# Mutating an antibody Fv against YbdF

The starting design was an antibody Fv modelled against YbdF, an uncharacterized protein from Escherichia coli O157:H7.

Target: MDKQSLHETAKRLALELPFVELCWPFGPEFDVFKIGGKIFMLSSELRGVPFINLKSDPQKSLLNQQIYPSIKPGYHMNKKHWISVYPGEEISEALLRDLINDSWNLVVDGLAKRDQKRVRPG

Starting Fv: VH: EVQLVQSGAEVKKPGSSVKVSCKASGGRISNHYNSWVRQAPGQGLEWMGGILPSLDYENYAQKFQGRVTITADESTSTAYMELSSLRSEDTAVYYCARAAILFDSVFKSWGQGTLVTVSS VL: NFMLTQPHSVSESPGKTVTISCTRSSGSIGSDFVYWYQQRPGSAPTTVIYRDNERPSGVPDRFSGSIDSSSNSASLTISGLKTEDEADYYCQSEDDSADSIVFGGGTKLTVL

Predicted structure:
Amino acid sequence: MDKQSLHETAKRLALELPFVELCWPFGPEFDVFKIGGKIFMLSSELRGVPFINLKSDPQKSLLNQQIYPSIKPGYHMNKKHWISVYPGEEISEALLRDLINDSWNLVVDGLAKRDQKRVRPG
Amino acid sequence: EVQLVQSGAEVKKPGSSVKVSCKASGGRISNHYNSWVRQAPGQGLEWMGGILPSLDYENYAQKFQGRVTITADESTSTAYMELSSLRSEDTAVYYCARAAILFDSVFKSWGQGTLVTVSS
Amino acid sequence: NFMLTQPHSVSESPGKTVTISCTRSSGSIGSDFVYWYQQRPGSAPTTVIYRDNERPSGVPDRFSGSIDSSSNSASLTISGLKTEDEADYYCQSEDDSADSIVFGGGTKLTVL
């Protein structure tokens, strides 16, 4: 995944998920993706380097950080529950999709049961 | 830009706690990094911690871990810092400070400071 | 954590130039942005340089910031010194991996 395509690819993959709201609570340069009023993905940039922040299971997060150099502890996020995904050849679209879907599901799991049923079919 | 107004000076005994408030004049408090920095008499600036509520993010300087709690109340646009187990060396001016968004740790807005004196 | 070391004090005459250093003890100075604050007695700090070398609106262009990788330091330079520049100056950076914000020890600038 190169620098130029990370944000657009992540945005497309996130918007494929049900009931995703795209908003800008921190300003127009930071795409924020919510489900049930809760953030599951945030697009940002530091010194010209793009990255995305995703919620992640703590065990899975530690494993992914060991395997993938472009996956790091969440920048300006709770480091136990969030990761930052940077551009890198090891970051395939398939991996990015899995990470985004995992984040969406983790946030949905924290919603009230009624709201979980609303956003998850059957 | 935004004005931060802090609660008044306090005199405390060793072993007690203090809770200082910081009211913001505008904007959503939950979308900013709300931080606390103290300055003992004749000393430099010392960062204590901060909170960015909308990201469920908080961090504390190791020196204060376990003694400091920072909270925010969106309905009143007020951040709070509570420091427990006070000692004489905690005598300082306590500033609230607000960072510009997310990935820019500059403190652009500062409160007026709150003097906390710890004496027996 | 790393430390940011500043000289305790500097002094210079009106109209001259002063440079205040801020040296990072471990890791690269270029790993995170450096910010500079001015503090007058009895007042809260105000920002004079952000993101290494950018000036906020209202800060005179005689204030400038720079990074030197070879000495692992940042510098605040004030040219055309005025008596109103007499204040304490702090550098600040962060260590995101340690979830920490770090201030330098501060420098008292005296304008003779």
């Amino acid at each position: 995944m190169d620098k130029q395509s990370l944000h657009e690819t992540a945005k497309r993959l996130a918007l494929e998920l049900p009931f995703v709201e795209l908003c800008w609570p921190f300003g127009p340069e930071f795409d924020v993706f919510k489900i049930g009023g809760k953030i599951f993905m945030l697009s940002s940039e530091l010194r010209g380097v793009p990255f995305i922040n995703l919620k992640s299971d703590p065990q899975k997060s530690l494993l992914n950080q060991q395997i993938y150099p472009s996956i790091k502890p969440g920048y300006h996020m709770n480091k136990k529950h969030w990761i930052s995904v940077y551009p890198g050849e090891e970051i395939s679209e398939a991996l990015l999709r899995d990470l985004i879907n995992d984040s969406w599901n983790l946030v949905v799991d924290g919603l009230a049961k009624r709201d979980q049923k609303r956003v998850r079919p059957g | 830009e935004v004005q931060l107004v802090q609660s008044g000076a306090e005199v405390k005994k060793p072993g007690s706690s203090v809770k200082v408030s910081c009211k913001a004049s505008g904007g959503r408090i939950s979308n900013h990094y709300n931080s606390w920095v103290r300055q003992a008499p004749g000393q430099g600036l010392e960062w204590m911690g901060g909170i960015l509520p909308s990201l469920d993010y908080e961090n504390y300087a190791q020196k204060f871990q376990g003694r400091v709690t920072i909270t925010a109340d969106e309905s009143t646009s007020t951040a709070y810092m509570e420091l427990s187990s006070l000692r004489s060396e905690d005598t300082a001016v306590y500033y609230c400070a607000r960072a510009a968004i997310l990935f820019d740790s500059v403190f652009k807005s500062w409160g007026q400071g709150t003097l906390v004196t710890v004496s027996s | 954590n790393f430390m940011l070391t500043q000289p305790h004090s500097v002094s210079e005459s009106p109209g001259k130039t002063v440079t205040i250093s801020c040296t990072r003890s471990s890791g690269s100075i270029g790993s995170d942005f450096v910010y500079w604050y001015q503090q007058r007695p009895g007042s809260a700090p105000t920002t004079v340089i952000y993101r290494d070398n950018e000036r906020p609106s209202g800060v005179p262009d005689r204030f400038s910031g720079s990074i030197d990788s070879s000495s692992n330091s940042a510098s605040l330079t004030i040219s055309g010194l005025k008596t109103e520049d007499e204040a304490d100056y702090y550098c600040q950076s962060e260590d995101d991996s340690a979830d920490s914000i770090v201030f330098g020890g501060g420098t008292k600038l005296t304008v003779l």

All structures and binding outcomes were computed, and none came from an assay. Numbering is sequential along each chain; binder residues are labelled heavy or light, and the rest are YbdF's.

In CDR-H3, heavy Phe103 lay among Phe30, Leu42, Ser44, Phe51, Tyr75 and His76, with heavy Leu102 against Phe26, Phe30 and Leu42. CDR-H2 covered Phe26, His76 and Met77. CDR-L1 met Leu46 and Arg47, while acidic CDR-L3 residues faced His76 and Lys79. Each variant was compared with the template, the best design so far.

## Light phenylalanine 33 to tyrosine

Predicted affinity increased slightly, making this the template. The CDR-L1 ring still rested on Leu46 and Arg47, and a new hydrogen bond to the Arg47 backbone plausibly supplied the gain.

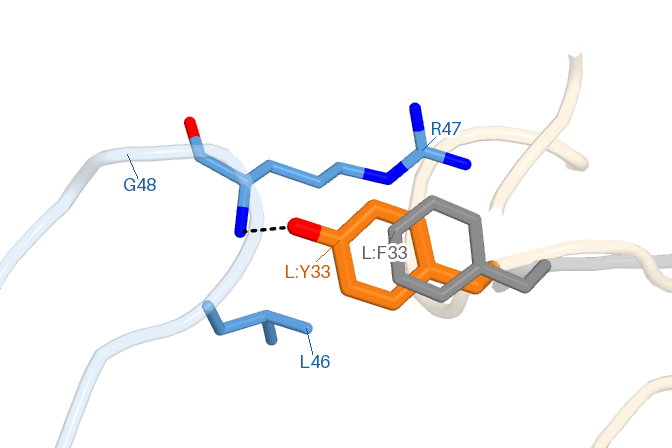
Light phenylalanine 33 to tyrosine by Leu46 and Arg47, with the old side chain gray, the new orange and the target blue. These views use one predicted model apiece and draw its polar contacts as dashes; a bond that most other predictions lack is treated as absent in the text.

## Heavy tyrosine 57 to asparagine

Carrying this mutation, the Fv was predicted to bind worse. In CDR-H2, asparagine hydrogen-bonded to the His76 backbone but gave up packing against His76 and Met77. The ring's broad surface was apparently worth more.

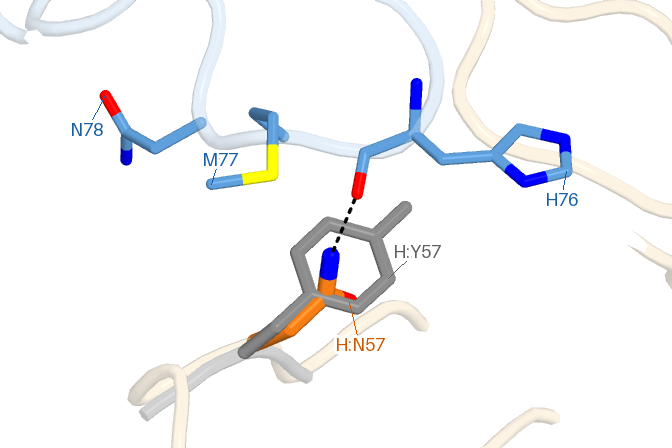
Heavy tyrosine 57 to asparagine by His76 and Met77.

## Light aspartate 96 to isoleucine

Once this mutation was made, the modelled interaction strengthened, and it was kept. The CDR-L3 aspartate had formed a salt bridge with Lys79 and bonded to the His76 backbone. Isoleucine surrendered both, stayed against Tyr75 and reached Leu46, suggesting that this patch suited a hydrophobic side chain. Light Asp99 took over bonding to the His76 backbone, and light Glu94 engaged Tyr75.

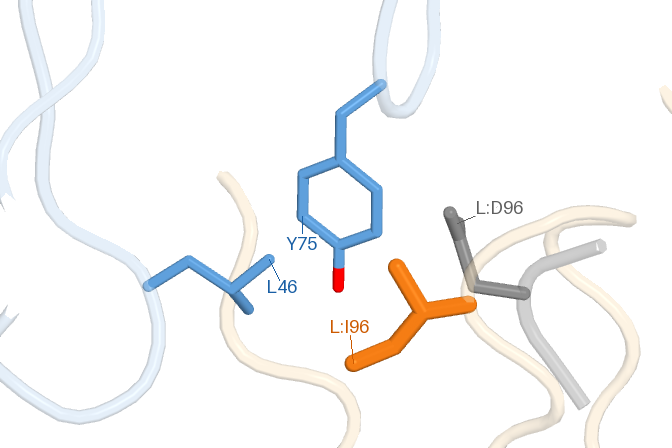
Light aspartate 96 to isoleucine by Leu46 and Tyr75, with the old binder overlaid on the new pose.

## Light tyrosine 33 to glutamate and light aspartate 99 to leucine

With these introduced, predicted binding weakened greatly. They removed a ring resting on Arg47 and a carboxylate paired with Lys79. No reliable pose emerged, so the new contacts and each mutation's share remained unknown.

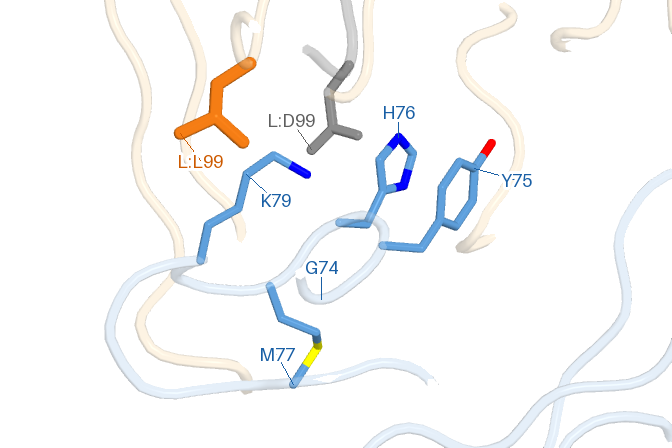
Light aspartate 99 to leucine by His76 and Lys79.

## Heavy tyrosine 57 to phenylalanine

Set against the template, this variant's computed binding was about equivalent, and tyrosine stayed. Phenylalanine preserved the packing on His76 and Met77, implying that the ring mattered more than its hydroxyl.

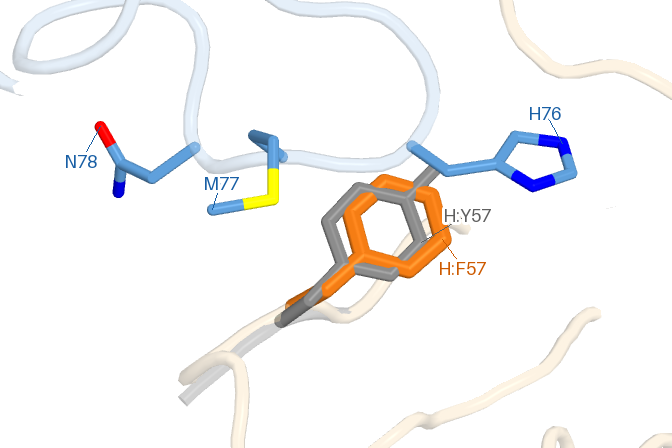
Heavy tyrosine 57 to phenylalanine by His76 and Met77.

## Heavy leucine 102 to arginine and light serine 31 to tryptophan

The takeaway was that predicted binding probably deteriorated. Arginine kept Phe30 and bonded to the Glu45 backbone but left Phe26, an aromatic surface perhaps better served by leucine. Light position 31 only grazed Arg47 with either side chain. Neither mutation was tested alone.

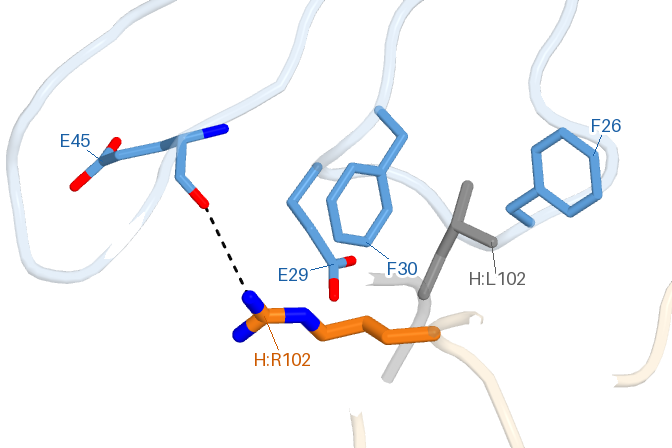
Heavy leucine 102 to arginine by Phe26, Phe30 and Glu45.

## Heavy serine 54 to alanine, light aspartate 32 to serine and light serine 100 to alanine

Predicted affinity increased, and all three entered the template. Heavy Ala54 settled against Phe26, which serine had only skimmed; a methyl group suits such a nonpolar ring. Light Ser32 lost a backbone hydrogen bond to Arg47, and light position 100 remained without steady contact. The new packing was a plausible cause, though not isolated.

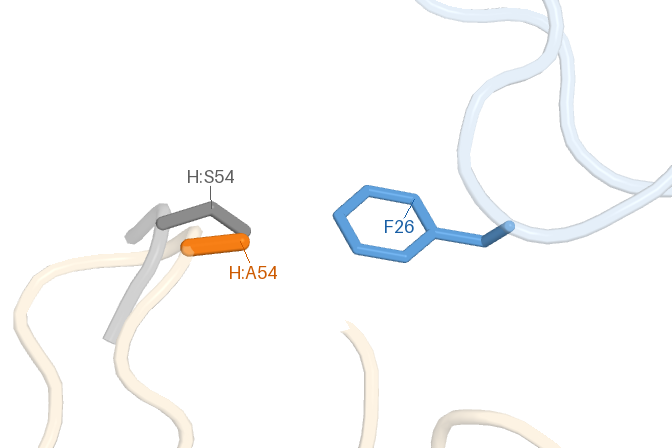
Heavy serine 54 to alanine by Phe26.

## Heavy tyrosine 33 to lysine and heavy serine 105 to valine

Carrying this pair, the Fv was predicted to bind better, and both were retained. Neither old residue had steadily touched YbdF. Lysine, in CDR-H1, now hydrogen-bonded to His76, while valine, in CDR-H3, brushed Tyr75 and His76. Either could have helped.

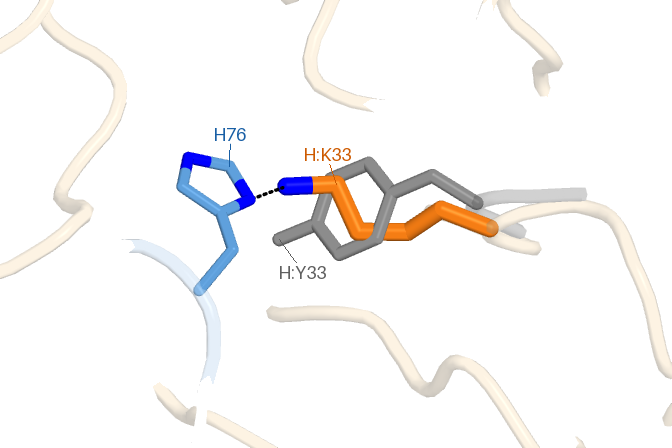
Heavy tyrosine 33 to lysine by His76.

## Heavy tyrosine 57 to leucine and light serine 97 to histidine

Once these were made, the modelled interaction was undermined. Leucine still lay against His76 and Met77, and histidine, like serine, scarcely reached Lys79, so those contacts explained little. A preference for an aromatic ring at heavy position 57 would fit the earlier variants.

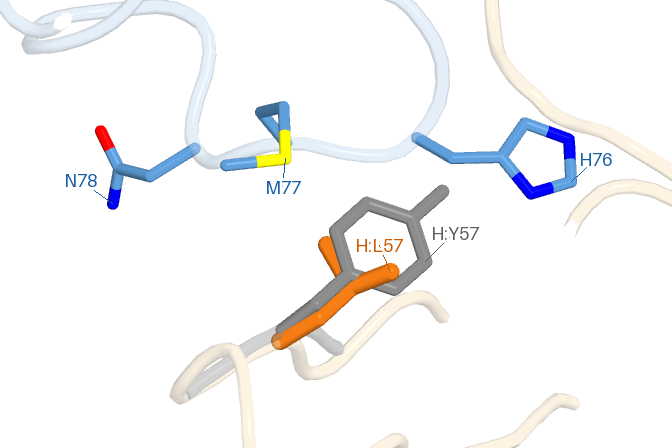
Heavy tyrosine 57 to leucine by His76 and Met77.

## Heavy alanine 54 to tryptophan

With tryptophan introduced, predicted binding weakened. It reached Pro25 as well as Phe26, but heavy Asn31 lost its bond to the Pro25 backbone, heavy Leu55 left Met77 and heavy Leu102 left Leu42. Its bulk seemingly displaced useful neighbours.

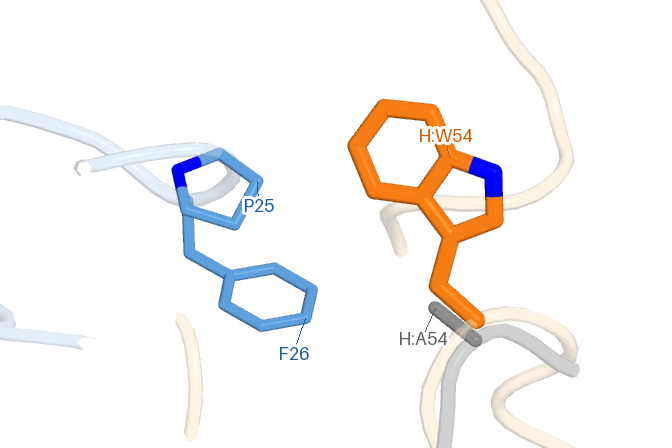
Heavy alanine 54 to tryptophan by Pro25 and Phe26.

## Light serine 32 to tryptophan

Computed binding was judged slightly worse than the template's. Serine had hardly met Arg47, whereas tryptophan covered it and Leu46. However, light Ile96 lost Leu46 and heavy Phe103 lost Phe51, so the added packing may have cost more than it supplied.

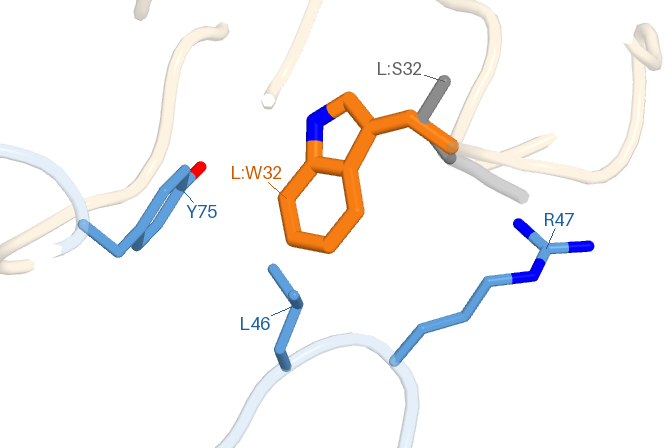
Light serine 32 to tryptophan by Leu46, Arg47 and Tyr75.

## Light serine 97 to aspartate

Predicted binding held steady, and serine stayed. Both residues sat at the fringe of Lys79, and the added negative charge formed no salt bridge with it.

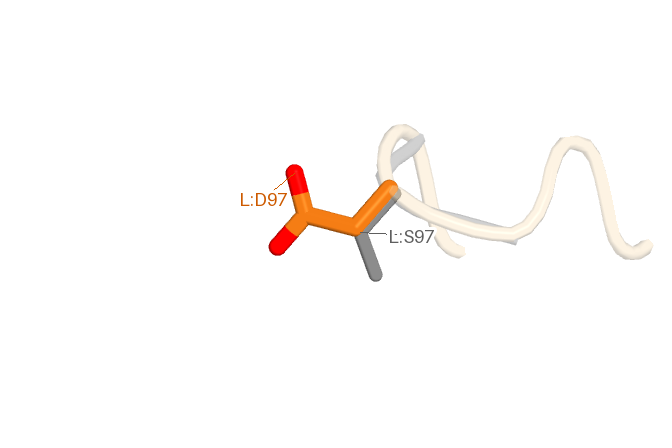
Light serine 97 to aspartate, with no target residue near enough to draw.

## Heavy isoleucine 101 to histidine

Predicted affinity roughly matched the template's, and isoleucine remained. Either side chain leaned on Phe30, suggesting that this CDR-H3 contact tolerated a more polar residue.

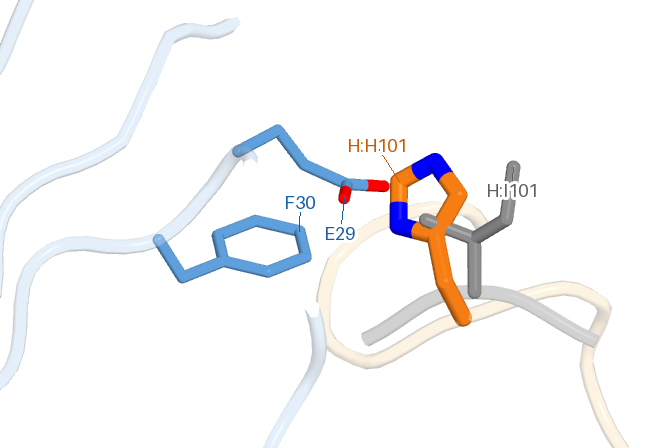
Heavy isoleucine 101 to histidine by Glu29 and Phe30.

## Heavy tyrosine 57 to threonine, light serine 32 to aspartate and light aspartate 99 to asparagine

Carrying these, the Fv was predicted to bind far worse. Threonine lost the packing on His76 and Met77. Asparagine bonded to the Met77 backbone in place of His76 and, being neutral, forfeited the Lys79 salt bridge. Light Asp32 gained hydrogen bonds to Arg47, Tyr75 and His76, but heavy Asp104 approached the like-charged Glu29. Several penalties may have combined.

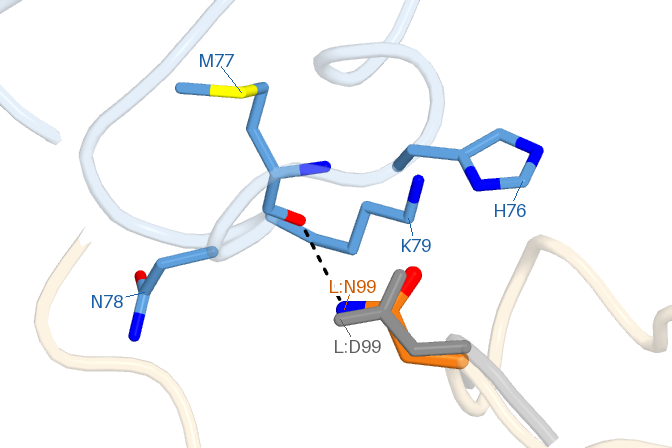
Light aspartate 99 to asparagine by His76, Met77 and Lys79, with the old binder overlaid on the new pose.

## Light aspartate 99 to threonine

Once this mutation was made, the modelled interaction weakened. Threonine touched Tyr75, His76 and Lys79 but lacked the Lys79 salt bridge and the bond to the His76 backbone. This single change suggested that packing could not replace the carboxylate.

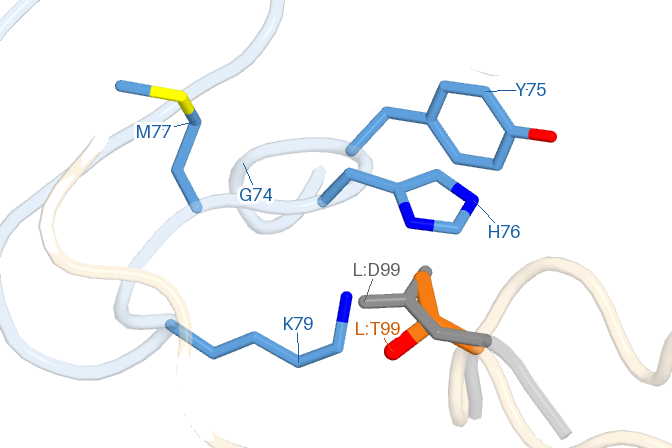
Light aspartate 99 to threonine by Tyr75, His76 and Lys79.

## Heavy leucine 52 to isoleucine

With isoleucine introduced, predicted binding improved slightly, giving a new template. This CDR-H2 position went from no steady contact to grazing His76, while heavy Lys33 lost its hydrogen bond there. The contacts did not explain the gain.

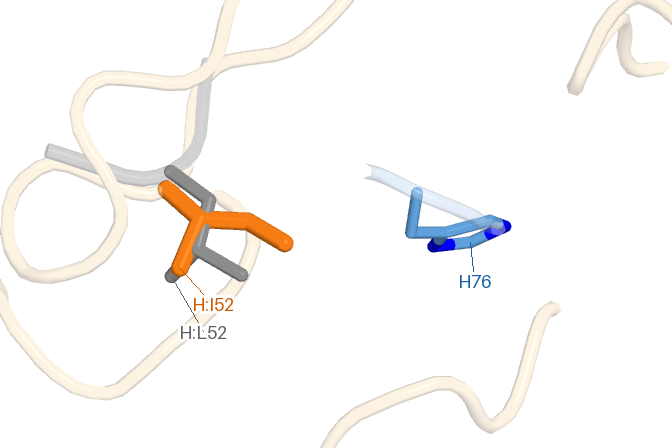
Heavy leucine 52 to isoleucine by His76.

## Heavy lysine 33 to leucine and light isoleucine 96 to methionine

Computed binding was judged about equivalent, and neither was adopted. Leucine only skimmed His76, where lysine had packed, so lysine appeared dispensable. Methionine covered Leu46 and Tyr75 as isoleucine had, consistent with a hydrophobic preference there.

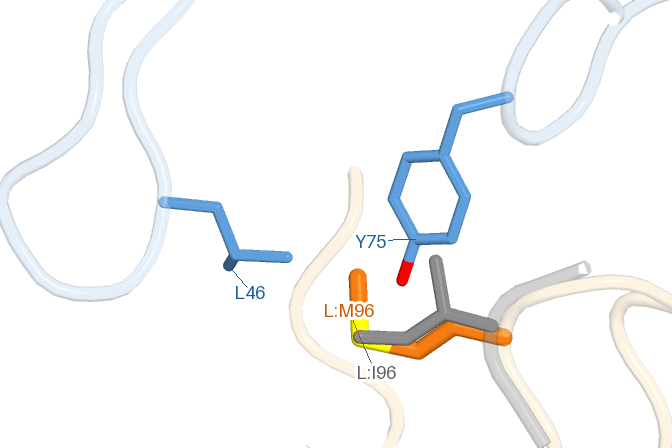
Light isoleucine 96 to methionine by Leu46 and Tyr75.

## Heavy leucine 102 to isoleucine, heavy phenylalanine 103 to serine and light serine 97 to tyrosine

Here, predicted binding deteriorated. Phenylalanine had spanned Leu42, Ser44, Phe51, Tyr75 and His76; serine met only Phe30. Isoleucine left Phe26 and partly filled in, reaching Leu42 and Ser44 and bonding through its backbone to Tyr75 and His76. Light position 97 stayed marginal to Lys79. The missing ring was the likeliest cause, though not isolated.

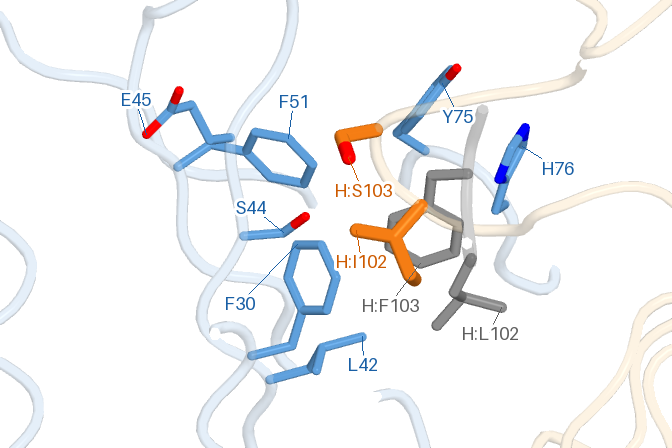
Heavy phenylalanine 103 to serine and leucine 102 to isoleucine by Phe30, Leu42, Phe51 and Tyr75.

## Heavy phenylalanine 103 to proline

Predicted affinity decreased sharply. Proline touched only Leu46, abandoning the ring's partners, and heavy Asn31, Lys33 and Ala54 also lost contacts. Proline's small size and constrained backbone probably both emptied the pocket and disturbed the loop.

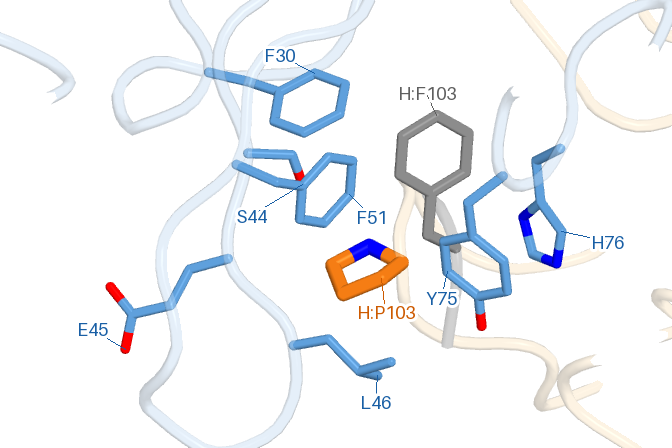
Heavy phenylalanine 103 to proline by Leu46, Phe51 and Tyr75.

## The final design

The best design was the template made by heavy leucine 52 to isoleucine, with predicted binding far better than the start. It carried heavy Lys33, Ile52, Ala54 and Val105, and light Ser32, Tyr33, Ile96 and Ala100.

Final Fv: VH: EVQLVQSGAEVKKPGSSVKVSCKASGGRISNHKNSWVRQAPGQGLEWMGGIIPALDYENYAQKFQGRVTITADESTSTAYMELSSLRSEDTAVYYCARAAILFDVVFKSWGQGTLVTVSS VL: NFMLTQPHSVSESPGKTVTISCTRSSGSIGSSYVYWYQQRPGSAPTTVIYRDNERPSGVPDRFSGSIDSSSNSASLTISGLKTEDEADYYCQSEDISADAIVFGGGTKLTVL

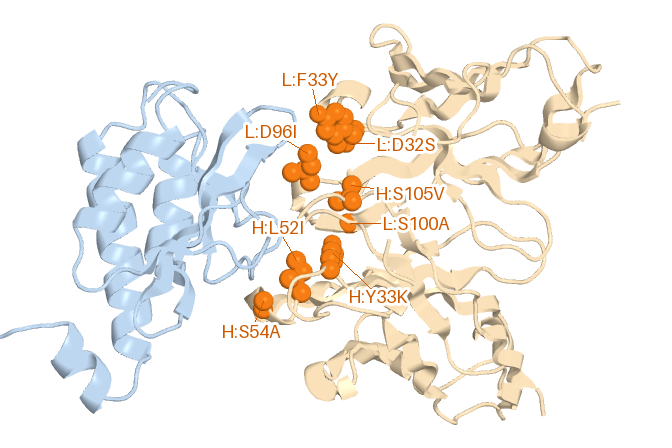
The final complex, with YbdF pale blue, the Fv pale orange and mutated side chains as orange spheres.

## What YbdF wants from a binder

The predictions favored a nonpolar core: phenylalanine at heavy 103 among Leu42, Phe51 and Tyr75, an aromatic ring at heavy 57 over His76 and Met77, and probably leucine at heavy 102 against Phe26 and Phe30. A small residue suited heavy 54 beside Phe26.

On the light chain, they favored a hydrophobic residue at 96 against Leu46 and Tyr75, aspartate at 99 for Lys79 and the His76 backbone, and, slightly, tyrosine at 33 beside Arg47. Light Asp52 paired with Arg47 and light Glu94 bonded to Tyr75 and His76, though neither was varied. Heavy 101 and light 97 tolerated the single mutations tried.

The predictions disfavored removing the rings at heavy 57 or 103, neutralizing light 99, and placing tryptophan at heavy 54 or, more mildly, light 32, where new contacts came at the expense of existing ones.